How does a binder grip a surface where oily side chains lie among charged ones, beside a strand whose backbone offers hydrogen bonds? It must cover the nonpolar parts without leaving polar groups buried and unpaired. That is the problem at this site of strands and helices on the Ppx/GppA phosphatase N-terminal domain-containing protein from an Armatimonadota bacterium.

Target sequence: MRVGVIDIGSNSVLLLVGERVESGWRILIDTARITRLGEGFSAEQRLQPQAIERTLQAIDEYLSICRALKVERVIAVATAVVREARNQEAFVNAVRQRLSASSPAGSTNPPPPPQDAC

Starting nanobody (VHH): QVQLQESGGGLVQAGGSLRLSCAASGRTSSLKLMGWFRQAPGKEREFVATVILIVDAAVYADFVKGRFTLSRDNAKNMVYLQMNSLKPEDTAVYYCGATRSTRGFFESDGWDYWGQGTQVTVSS

Modelled complex:
Amino acid sequence: MRVGVIDIGSNSVLLLVGERVESGWRILIDTARITRLGEGFSAEQRLQPQAIERTLQAIDEYLSICRALKVERVIAVATAVVREARNQEAFVNAVRQRLSASSPAGSTNPPPPPQDAC
Amino acid sequence: QVQLQESGGGLVQAGGSLRLSCAASGRTSSLKLMGWFRQAPGKEREFVATVILIVDAAVYADFVKGRFTLSRDNAKNMVYLQMNSLKPEDTAVYYCGATRSTRGFFESDGWDYWGQGTQVTVSS
């Protein structure tokens, strides 16, 4: 069983992929990319379009790793900057759509990644 | 402590194929990733493909999907990039890379070891 966690931060997006083995868990991937999702945020409490684009692009790349590793579950968590953004709904929906598309074929588990898990 | 040697580059017409090889020597047992980046003139070195060594799984950049295949000799220490349906846009120096960390997976700055590069030129 392989599980992926995408941590969407104000400065970086992290991916951790773990695999369950007989002795517990082993880490297959632990990577980060600087995306600066919170760039320019404080003045208007809005995520900037270019910052959203960089972040979604990184998420798409991380999901390609998850597909290659046949990860069974991908969980996304977000920091306060996403929760506080006035335009969060579009961003959160874009992330949820990508996570739903990455679900294994024939899976009946709805993956409701709680964006408030942070 | 890891040396990488590429081979297999050259000139090919659009639509053609090339197979790149990379031999690793030295202290290879702690490597986590081996793979390929490329650099066209005036551009940044960009991710092409890598194998995640512990599980022998390949990851490809989006632009590669379906055209390139990354494989590995089961004797380890050899990585191959089979490049099919080549386009003029694929013209670049191709670098074999290896690293002990997954931190900069798609970013050349995160990788520890590099070969000298092999030129791939695709004419129209």

Structures and binding changes alike come from a computational model judging predicted interfaces, not from measurements. Numbering runs sequentially along each chain rather than by an antibody scheme.

The nanobody meets the target with two loops, CDR2 and CDR3. Each mutant makes one swap in the working design, the best version so far.

## F106T

Can a small polar side chain replace an aromatic ring in CDR3? With F106T, the model finds binding far less likely. The binder's F106 rests against target R33, E61, Y62 and I65, spanning strand and helix. Threonine probably cannot cover that span, though the mutant has no reliable predicted placement to inspect. F106 stays.

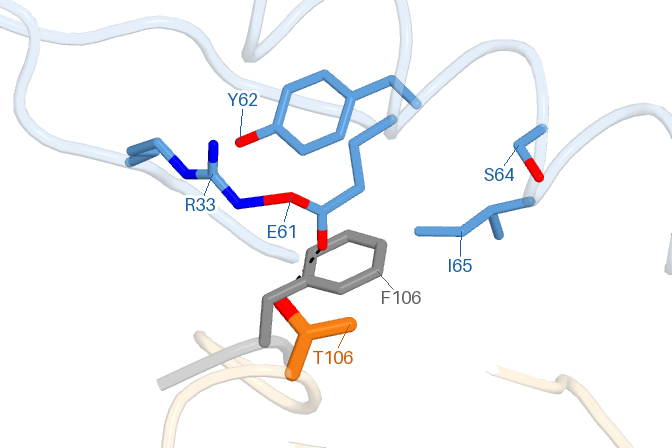
F106T, with the old side chain gray, the new one orange, and target R33, E61, Y62, S64 and I65 blue. The close-ups each come from a single predicted structure, whose polar contacts are dashed; the text follows the consensus of the predictions, so the two can differ.

## F105P

What does proline do at the neighboring position? F105P is also far less likely to bind, by the model. The binder's F105 lies against target I29, T31 and I65, and its backbone hydrogen-bonds to T31. The mutant's placement is uncertain, but proline removes the aromatic ring and constrains the backbone, and either could matter.

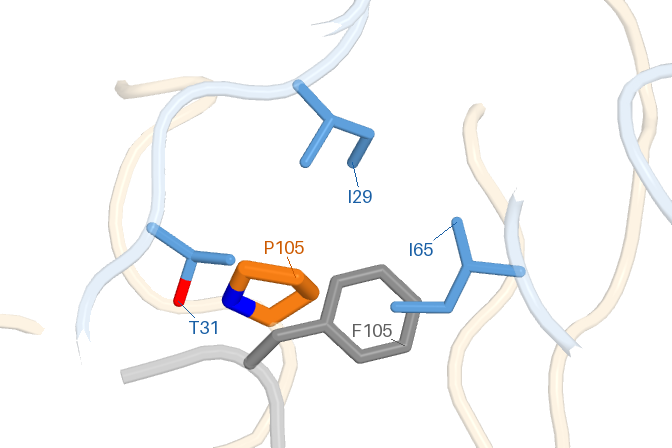
F105P beside target I29, T31 and I65.

## G104H

What happens when a CDR3 glycine gains a side chain? G104H makes the nanobody more likely to bind in the model, and becomes the working design. Glycine and histidine both merely graze target T31, so the contacts do not explain the gain.

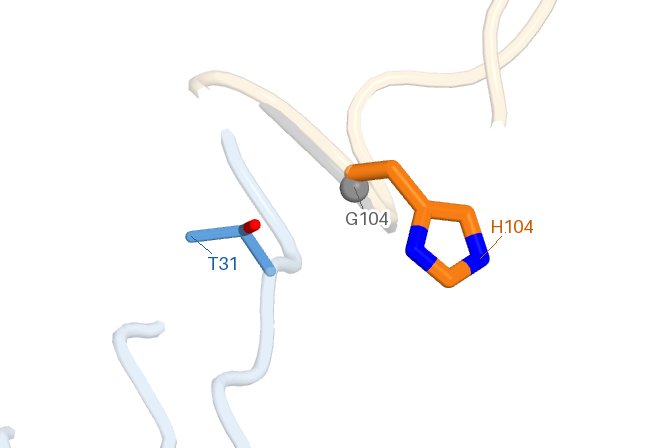
G104H next to target T31.

## H104L

Would leucine serve in place of that histidine? Predicted binding becomes much less likely with H104L. Leucine brushes target A32 as well as T31, while the binder's R103 loses its salt bridge to target D30. The swap may shift the loop, though the lost bridge need not be the cause. Histidine is kept.

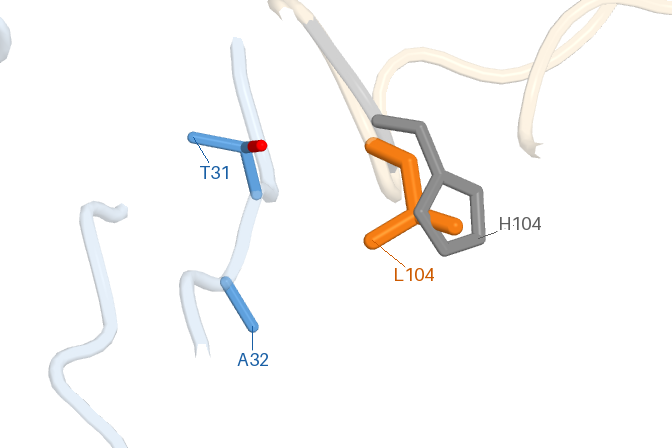
H104L with target T31 and A32.

## V55I

How much does one extra carbon in CDR2 matter? By the model, V55I leaves the nanobody far less likely to bind. Valine sits against L28 on a target strand, whereas isoleucine meets L69 on a helix instead. Both side chains are branched and nonpolar, which suggests a problem of fit. Valine remains.

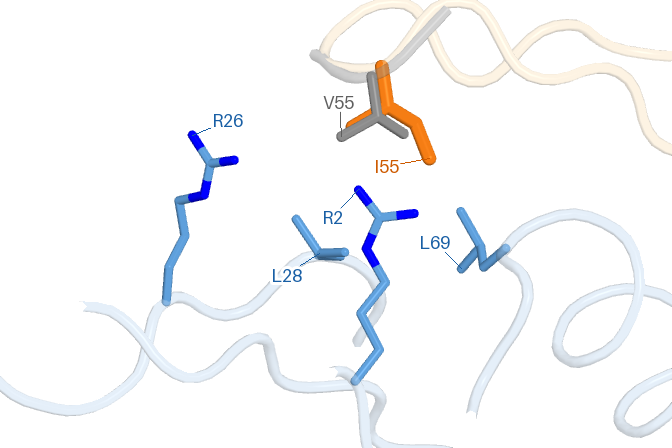
V55I among target R2, R26, L28 and L69.

## I54Q

How does a polar side chain fare one position earlier? The I54Q mutant is more likely to bind, according to the model. Isoleucine contacts target R26, and glutamine keeps that contact while also reaching target L28. Its length may supply the reach, and its amide may suit the arginine's surroundings, although no hydrogen bond appears. The working design now carries G104H and I54Q.

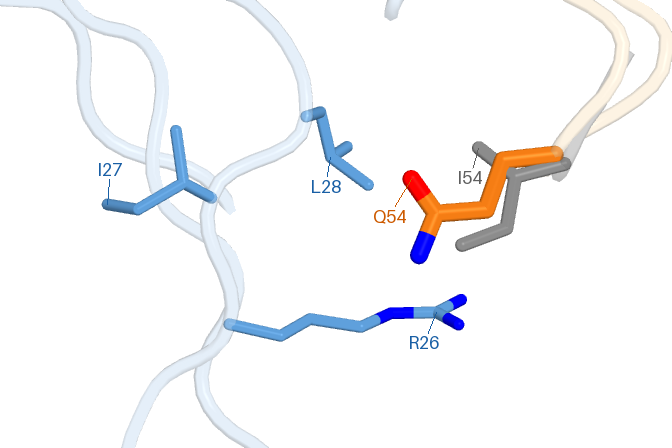
I54Q alongside target R26, I27 and L28.

## F105H

Can histidine's ring stand in for phenylalanine's in CDR3? The model rates F105H far less likely to bind, and cannot place it with confidence. Histidine is smaller and more polar, plausibly a poor match for target I29 and I65, which phenylalanine covers.

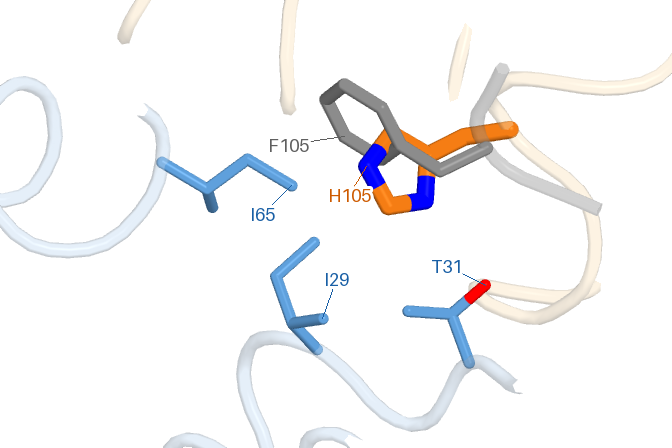
F105H near target I29, T31 and I65.

## T102S

Does this CDR3 threonine need its methyl group? T102S leaves the modelled likelihood of binding about the same. Like threonine, serine touches target I29, hydrogen-bonds to the backbone of target D30, and bonds through its own backbone to target T31. The methyl seems dispensable, but without a gain the working design keeps threonine.

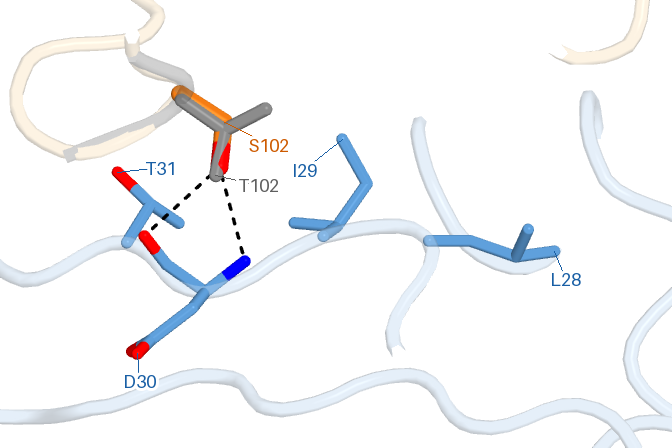
T102S along target L28, I29, D30 and T31.

## F105L

Is a nonpolar side chain without a ring enough at binder position 105? F105L sharply lowers the predicted chance of binding. Leucine holds on to target I65 but loses I29 and T31, including the backbone hydrogen bond. The binder's Q54 also parts from target L28. Phenylalanine's broad face apparently links strand and helix in a way leucine cannot.

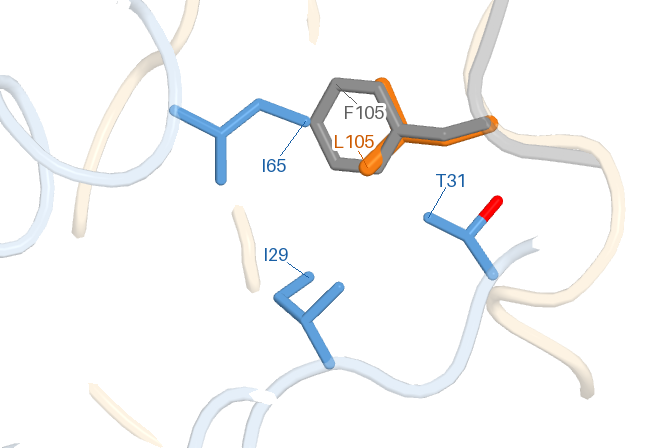
F105L with target I29, T31 and I65.

## R103L

What follows when a CDR3 arginine gives way to uncharged leucine? R103L is about as likely to bind as the working design, by the model. The salt bridge to target D30 disappears, but the backbone hydrogen bonds to target T31 and A32 persist. Leucine also leans on T31 and makes a backbone-to-backbone bond with D30.

These contacts may offset the lost charge pair, or the bridge may contribute little. Either reading cautions against blaming the H104L result on that bridge alone. Arginine is retained.

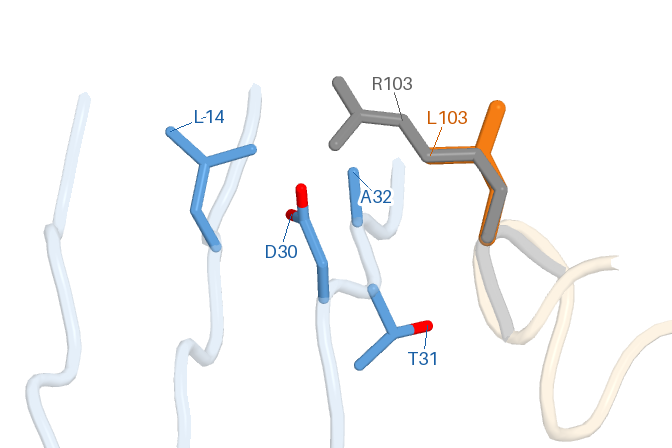
R103L beside target L14, D30, T31 and A32.

## F105W

How does a larger aromatic side chain do at binder position 105? Binding is computed to be far less likely for F105W. No dependable arrangement of the complex emerges, so we can only infer that tryptophan fits poorly where phenylalanine meets target I29, T31 and I65.

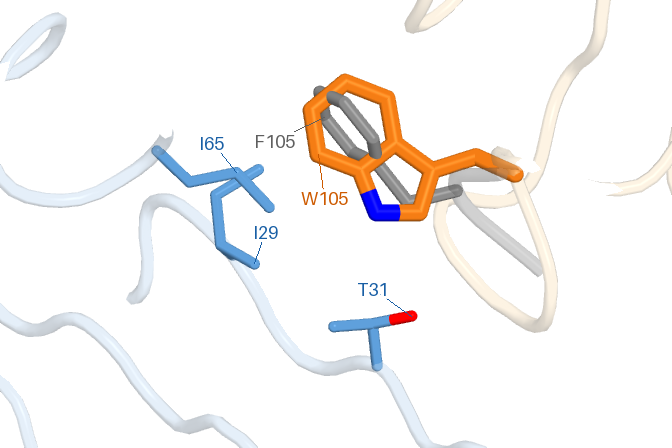
F105W next to target I29, T31 and I65.

## I52N

Does an amide suit position 52 of CDR2? With I52N, the nanobody is much less likely to bind in the model. Isoleucine nestles against target I29 and L69, both nonpolar, while the mutant's position is unresolved. Asparagine would probably shed water there without gaining hydrogen-bond partners. The binder's Q54, by contrast, has a charged neighbor. I52 stays.

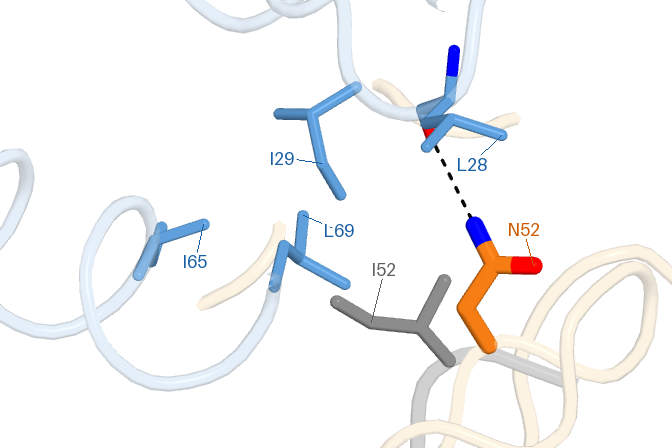
I52N among target L28, I29, I65 and L69.

## F106A

What if the binder's F106 is trimmed to a methyl group? The model judges F106A less likely to bind, though the drop is smaller than with threonine. Alanine only skims target R33 and E61 and no longer reaches Y62 or I65. The lost coverage probably accounts for the decline.

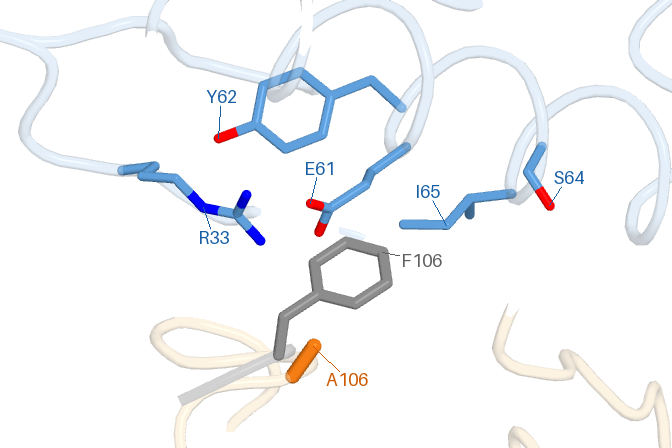
F106A facing target R33, E61, Y62, S64 and I65.

## F105D

How does binder position 105 respond to a negative charge? F105D makes predicted binding far less likely. The mutant cannot be positioned reliably, but aspartate would put a charge where phenylalanine covers target I29 and I65, and burying an unpaired charge is generally costly.

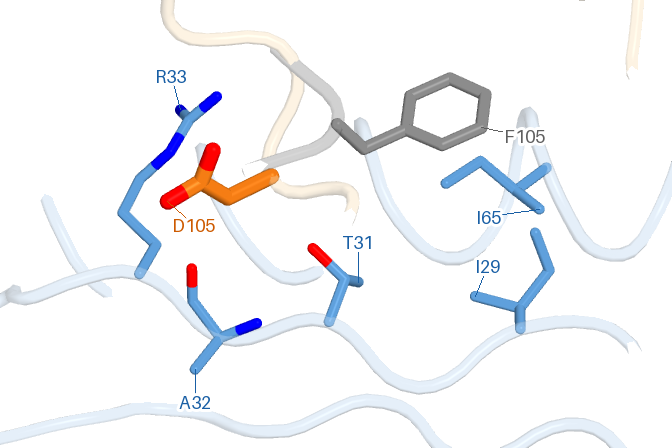
F105D laid onto the earlier design's pose, with target I29, T31, A32, R33 and I65.

## F106N

Could an amide at binder position 106 suit the charged residues nearby? F106N is far less likely to bind, by the model, and is set aside. Asparagine hydrogen-bonds to target R33 and E61, but gives up the ring's close contact with them and with Y62 and I65. The new bonds apparently do not repay that loss. Since alanine fares less badly than asparagine or threonine, small polar groups may carry an added cost here.

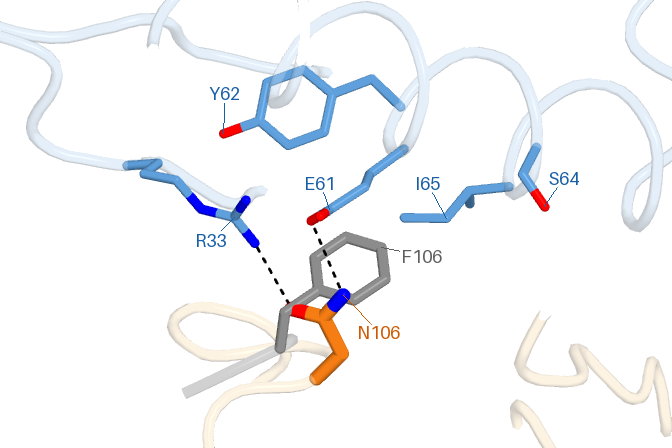
F106N with target R33, E61, Y62, S64 and I65.

## What the target wants

The best design carries I54Q and G104H. The model finds it far more likely to bind than the starting nanobody and predicts its interface with confidence.

Final sequence: QVQLQESGGGLVQAGGSLRLSCAASGRTSSLKLMGWFRQAPGKEREFVATVILQVDAAVYADFVKGRFTLSRDNAKNMVYLQMNSLKPEDTAVYYCGATRSTRHFFESDGWDYWGQGTQVTVSS

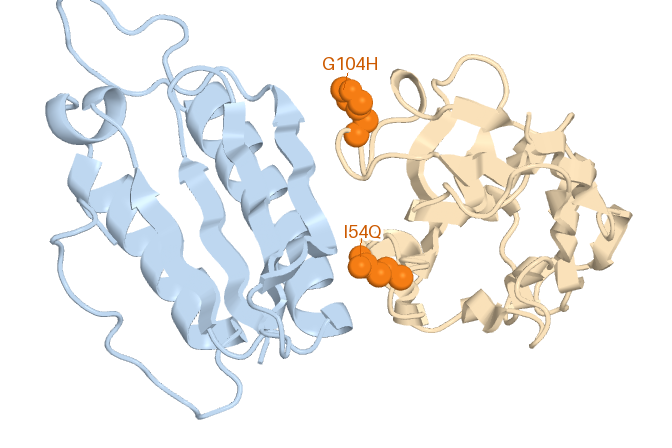
The whole final complex, with the target pale blue, the binder pale orange, and the changed side chains Q54 and H104 as orange spheres.

The predictions favor two phenylalanines in CDR3. The binder's F105 covers target I29, T31 and I65, and every replacement tried, whether smaller, larger, polar or charged, does far worse. The binder's F106 covers target R33, E61, Y62 and I65, where small side chains fall short even when they form hydrogen bonds.

Binder positions 102 and 103 follow the target strand from I29 to A32 and accept serine and leucine, respectively, which preserve the backbone hydrogen bonding. At binder position 104, histidine is preferred to glycine and strongly preferred to leucine, for reasons the contacts leave open.

In CDR2, the model favors nonpolar I52 against target I29 and L69, glutamine at 54 against target R26 and L28, and compact V55 against L28. The binder's V59 also meets target I65 but is untested. The predictions argue against replacing either phenylalanine, making position 52 polar, or enlarging V55 to isoleucine.